Designing an antibody against a DUF192 domain

A glutamate projects from a loop of our target, offering its carboxylate to hydrogen bond donors, while strands elsewhere in the site display tyrosine and phenylalanine rings. The target is a DUF192 domain-containing protein from an Acidobacteriota bacterium, and the binder is an antibody Fv. All structures and binding effects here are computed predictions and should not be taken as experimental findings.

Target sequence: MELPPPSAFAPPPLYAINQTRQVFLATDVRKADGFFRRLCGLLATPAREFGFGHGLWIQPSRGVHMLGMRYPIDAVYVDEHNRVVHIEPQLQPWRLGAICKAAVSVLELPAGAVAATETQVGDEICFWCAAG

Starting antibody: VH: EVKLLESGPGLVAPSESLSITCTISGFSLSNHRISWIRQPPGKGLEWLGVIGSSGSTYFNSLFKSRLSITRDNSKSQVFLEMDSLQTDDTAMYYCAKGGKYSEIFYWGQGTSVTVSS VL: EIVMTQSPKFMSTSIGDRVNITCKATQNVNNFVTWYQQKPGQSPQALIFLTSHRDTGVPARFTGSGSGTDFTLTINNVKSEDLADYFCLQTYSYPFTFGSGTKLEIK

Numbering is sequential along each chain, and antibody residues are labelled heavy or light. At the start, heavy Ser53 and Ser54 hydrogen bond to that glutamate, target Glu118, while heavy Tyr101, light Phe32 and light Leu50 gather around target Phe24. Each variant is made from the best design so far, the baseline, and compared with it.

We begin with asparagine in place of light His53, in CDR-L2. The model predicts greatly impaired binding. The histidine hydrogen bonds to target Tyr15 and rests against target Ala130. Asparagine is also polar, but may lack the reach and flat surface of the ring. This remains an inference, because the variant cannot be placed reliably on the target.

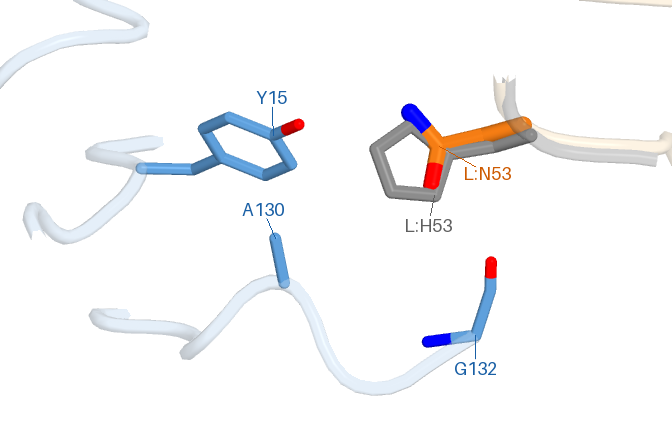
Asparagine in place of light His53 near target Tyr15 and Ala130, with the old side chain gray, the new one orange and target residues blue. Each close-up shows one of several predicted models, with close polar atoms joined by dashes; the text follows the consensus of the predictions, so the two can differ.

The variant with tyrosine in place of heavy Asn31, in CDR-H1, is predicted to be a stronger binder than the baseline. Both side chains lie against target Thr20. The partner is unchanged, but the broad ring plausibly covers this loop better than a small amide does. Heavy Tyr31 is carried forward.

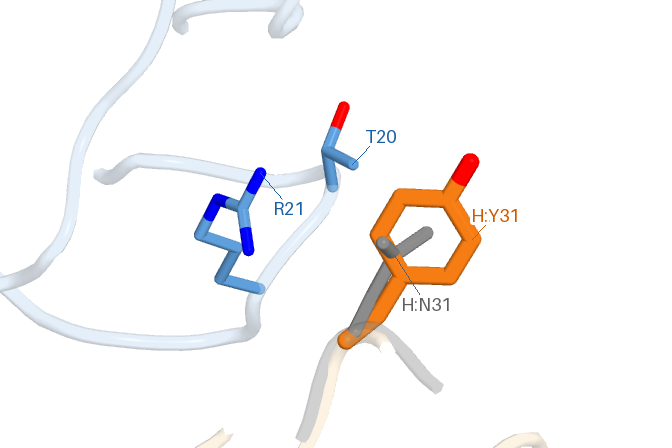
Tyrosine in place of heavy Asn31, beside target Thr20 and Arg21.

With asparagines in place of heavy Gly52 and Ser53, in CDR-H2, predicted affinity turns out far lower. In the baseline, the glycine just reaches target Glu118, and the serine hydrogen bonds to target Arg21 and Glu118. Larger side chains could crowd this network, but the variant has no dependable structure, and we cannot separate the two mutations.

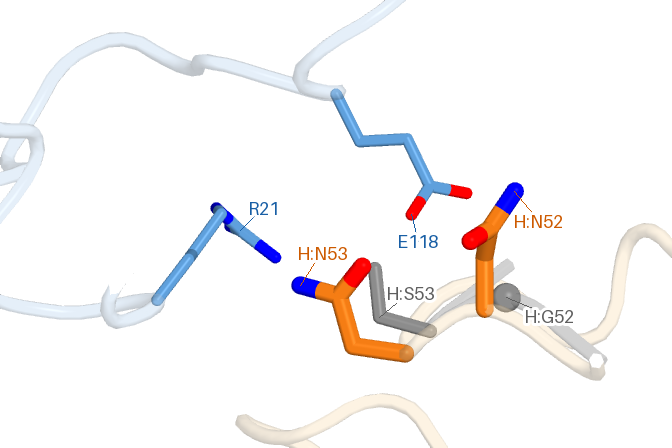
Asparagines in place of heavy Gly52 and Ser53, overlaid on the baseline pose with target Arg21 and Glu118.

With phenylalanine in place of heavy Tyr101, in CDR-H3, modelled binding is essentially unaffected. The tyrosine lies against target Ile17 and Phe24, and the phenylalanine against target Phe24 and Trp128. Either ring finds nonpolar neighbours, so the hydroxyl seems dispensable here. The baseline keeps its tyrosine.

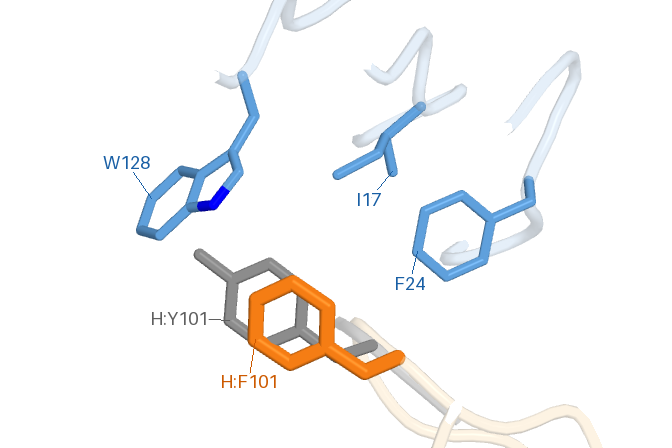
Phenylalanine in place of heavy Tyr101, with target Ile17, Phe24 and Trp128.

Putting aspartate in place of heavy Gly52 and glycine in place of light Tyr92, in CDR-L3, is expected to make binding much weaker. No reliable pose emerges, but the old contacts suggest two causes. Aspartate brings a negative charge next to target Glu118, and glycine removes the ring that leans on target Phe52. Either or both could be responsible.

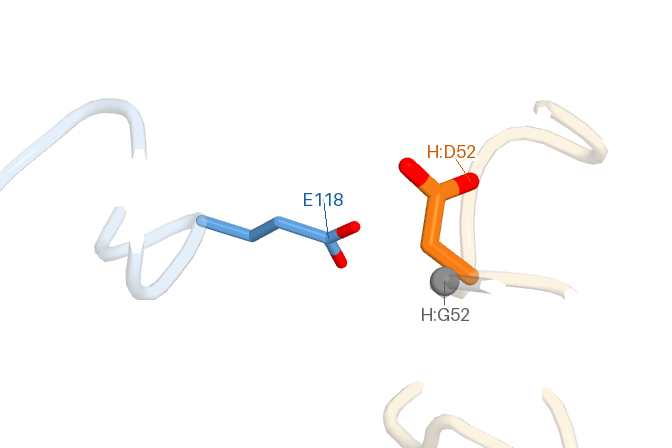
Aspartate in place of heavy Gly52, near target Glu118.

For tyrosine in place of heavy Lys100, in CDR-H3, the model gives roughly unaltered binding. The lysine lies along target Trp128, whereas the tyrosine meets target Gln19 and Gln22. One patch of contact is apparently traded for another of similar worth, and the baseline stands.

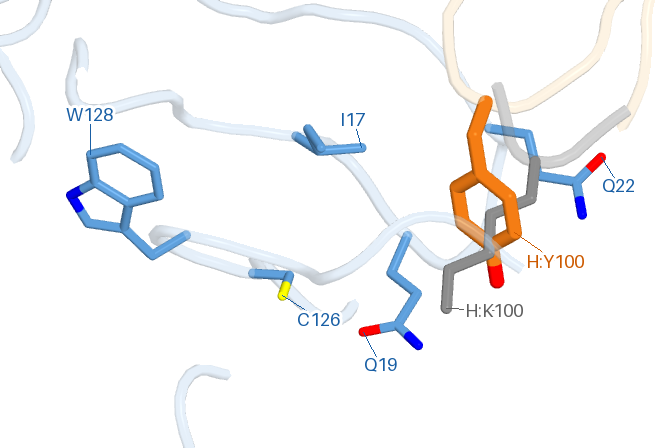
Tyrosine in place of heavy Lys100, with target Ile17, Gln19, Gln22 and Trp128.

The variant with threonine in place of heavy Tyr31 and glutamine in place of heavy Gly98, in CDR-H3, is computed to be a far weaker binder. Threonine gives up the ring on target Thr20, and glutamine adds bulk where glycine only grazes target Gln22. Lost packing, crowding or a distorted loop might each contribute, though the variant's placement is too uncertain to tell.

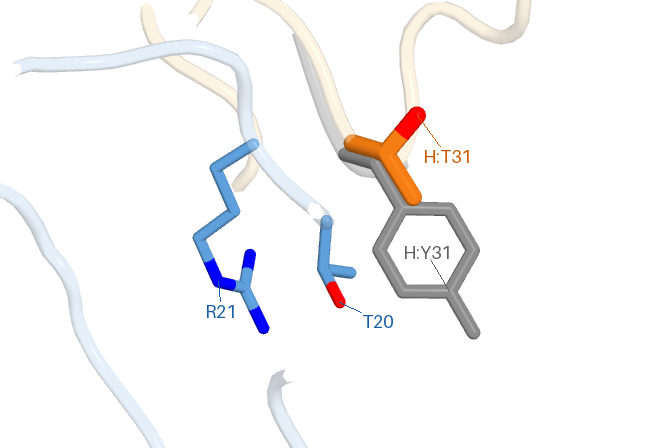
Threonine in place of heavy Tyr31, overlaid on the baseline pose with target Thr20 and Arg21.

With valine in place of light Asn30, in CDR-L1, predicted affinity comes out about the same. The asparagine skims target Thr27, Phe52, Gly53 and His54, and the valine brushes just Thr27 and Phe52. Such faint contact probably explains why polar and nonpolar side chains serve equally. The asparagine stays.

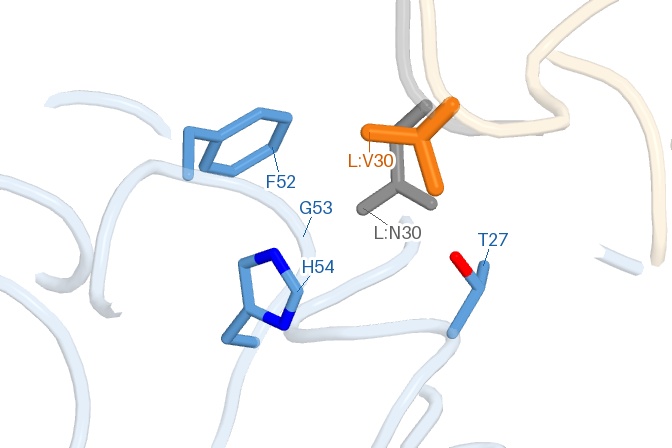
Valine in place of light Asn30, with target Thr27, Phe52, Gly53 and His54.

With tyrosines in place of heavy Ser53 and light Leu50, in CDR-L2, modelled binding is far worse. The serine bonds to target Arg21 and Glu118, and the leucine fits against target Tyr15, Phe24 and Thr27. A large ring may overfill either space, but with two mutations and no trustworthy pose we cannot say which.

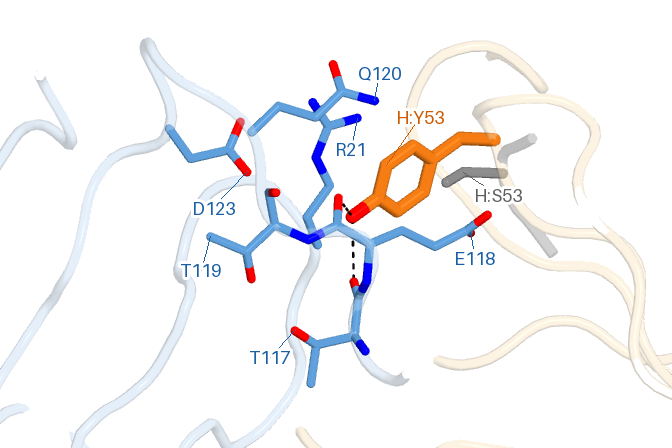
Tyrosine in place of heavy Ser53, near target Arg21, Thr117 and Glu118.

Combining tyrosine in place of heavy Lys100 with phenylalanine in place of heavy Tyr101 is expected to make binding tighter. The antibody shifts on the target. Where the lysine meets target Trp128, heavy Tyr100 contacts target Ile17, Gln19 and Gln22, hydrogen bonds to Gln19, and pairs its backbone with that of target Phe24. Heavy Phe101 retains target Ile17 and Phe24 and adds Tyr15 and Thr27.

In exchange, heavy Arg33 loses a salt bridge to target Glu118, and light Asn31 and Phe32 let go of target Thr27. Neither mutation helps alone, so the gain appears to come from the pair settling together. Both enter the baseline.

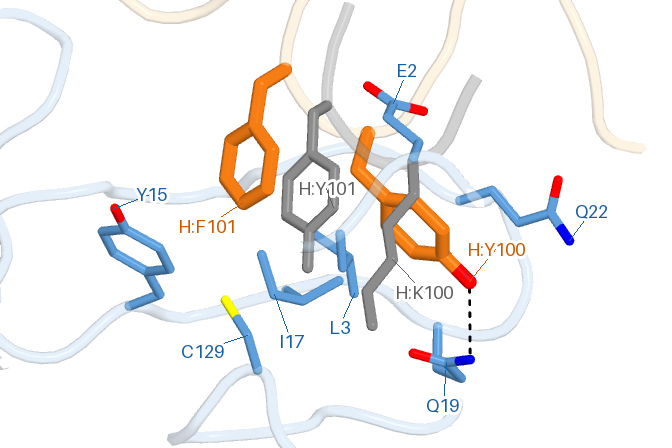
Tyrosine in place of heavy Lys100 and phenylalanine in place of heavy Tyr101, with target Tyr15, Ile17, Gln19 and Gln22.

For phenylalanine in place of heavy Tyr100 and serine in place of heavy Phe101, the model reports little change in binding. Heavy Phe100 lacks the tyrosine's hydrogen bonds and lies against target Ile17 and Trp128. The serine hardly reaches target Phe24, which also loses contact with light Phe32. However, the heavy Arg33 salt bridge and the light Asn31 and Phe32 contacts with target Thr27 return, perhaps balancing the losses. The baseline is retained.

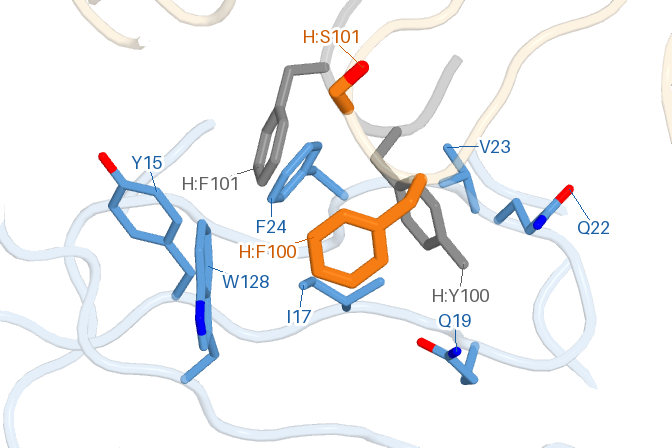
Phenylalanine in place of heavy Tyr100 and serine in place of heavy Phe101, with target Ile17, Gln19, Phe24 and Trp128.

The variant with asparagine in place of light Phe49, a framework residue, is predicted to be a weaker binder. Neither side chain holds a consistent contact with the target, so the effect is presumably indirect. Heavy Tyr100 loses its backbone bond to target Phe24 and heavy Phe101 leaves target Ile17, although the light chain gains contacts with target Tyr15 and Thr27. The framework ring may help position CDR-H3.

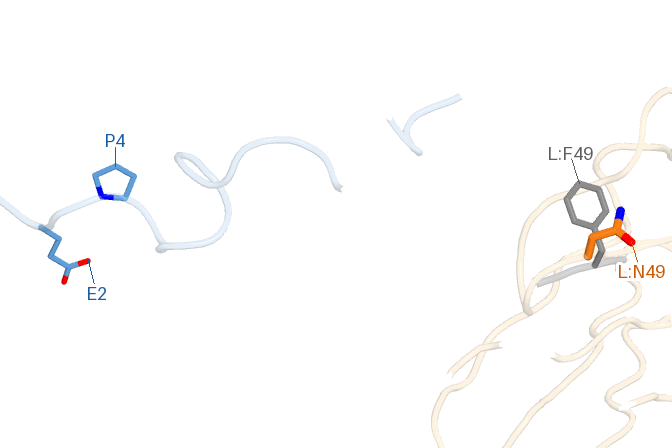
Asparagine in place of light Phe49, with target Glu2 and Pro4.

With lysines in place of heavy Tyr100 and Phe105, both in CDR-H3, computed affinity turns out lower. The pose moves, and despite new light chain contacts with target Tyr15 and Thr27, heavy Lys100 only skims the residues that the tyrosine grips. Heavy position 105 has no stable target contact before or after. Undoing the Tyr100 and Phe101 pairing could account for the loss by itself, so the effect of heavy Lys105 is unclear.

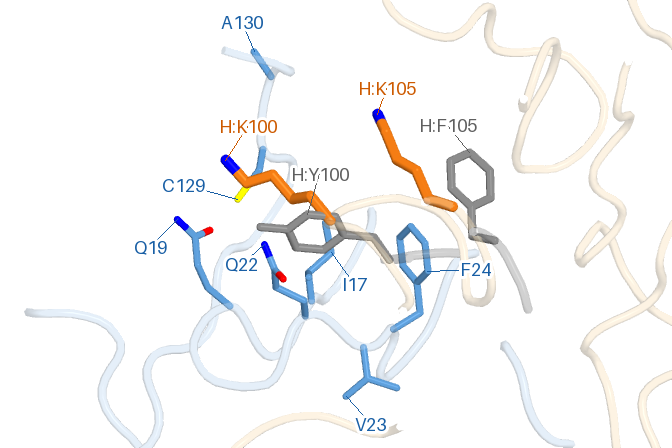
Lysines in place of heavy Tyr100 and Phe105, with target Ile17, Gln19, Gln22 and Phe24.

Putting asparagine in place of heavy Tyr100 and histidine in place of heavy Phe105 is expected to make binding tighter. Their own contacts do not explain this: the asparagine exchanges the tyrosine's packing and hydrogen bonds for a faint touch on target Val23 and Ala116, and heavy position 105 still has no steady partner.

The pose shifts, however. Heavy Phe101 stops packing against target Tyr15, Ile17 and Phe24, settles against target Phe52 and Ala116, and takes over the backbone hydrogen bond to Phe24. This reseating may be the source of the gain, though neither mutation can be credited alone. Both are kept.

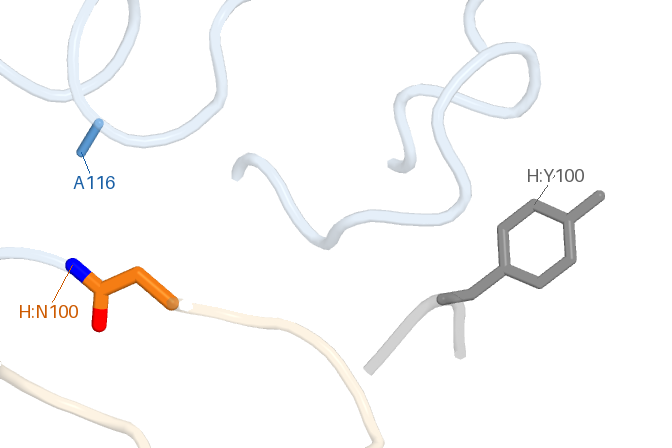
Asparagine in place of heavy Tyr100, near target Ala116.

The best design overall thus carries heavy Tyr31, Asn100, Phe101 and His105, with the light chain unchanged. It is predicted to bind far better than the start, and its interface is modelled with moderate confidence.

Final antibody: VH: EVKLLESGPGLVAPSESLSITCTISGFSLSYHRISWIRQPPGKGLEWLGVIGSSGSTYFNSLFKSRLSITRDNSKSQVFLEMDSLQTDDTAMYYCAKGGNFSEIHYWGQGTSVTVSS VL: EIVMTQSPKFMSTSIGDRVNITCKATQNVNNFVTWYQQKPGQSPQALIFLTSHRDTGVPARFTGSGSGTDFTLTINNVKSEDLADYFCLQTYSYPFTFGSGTKLEIK

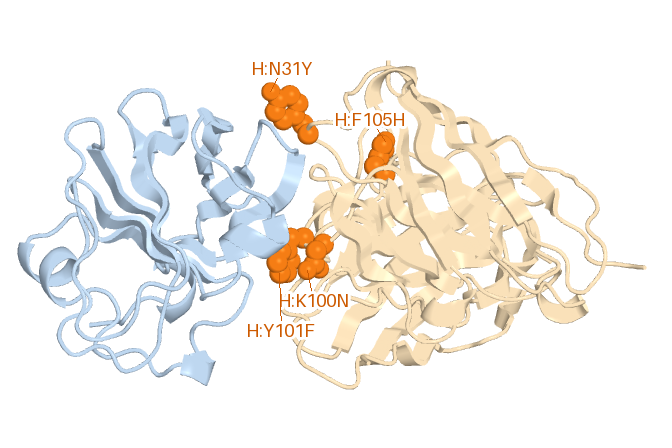
The whole final complex, with the target pale blue, the antibody pale orange and side chains that differ from the start as orange spheres.

What does this target want from a binder? Around target Arg21 and Glu118, the predictions favor small residues: heavy Gly52, with heavy Ser53 and Ser54 supplying hydrogen bonds. They favor a ring at heavy position 31 over target Thr20, and histidine at light position 53 against target Tyr15. Light Leu50 and Tyr92 provide nonpolar packing on the target's aromatic rings, though neither is tested alone.

In CDR-H3, the predictions favor a backbone hydrogen bond to target Phe24 and a well-seated phenylalanine at heavy position 101, whose value depends on its neighbours, so these residues are best chosen together. They argue against asparagine at light position 49 or 53 and, on the evidence of paired mutations only, against bulk or negative charge beside target Glu118 and a larger residue at heavy Gly98.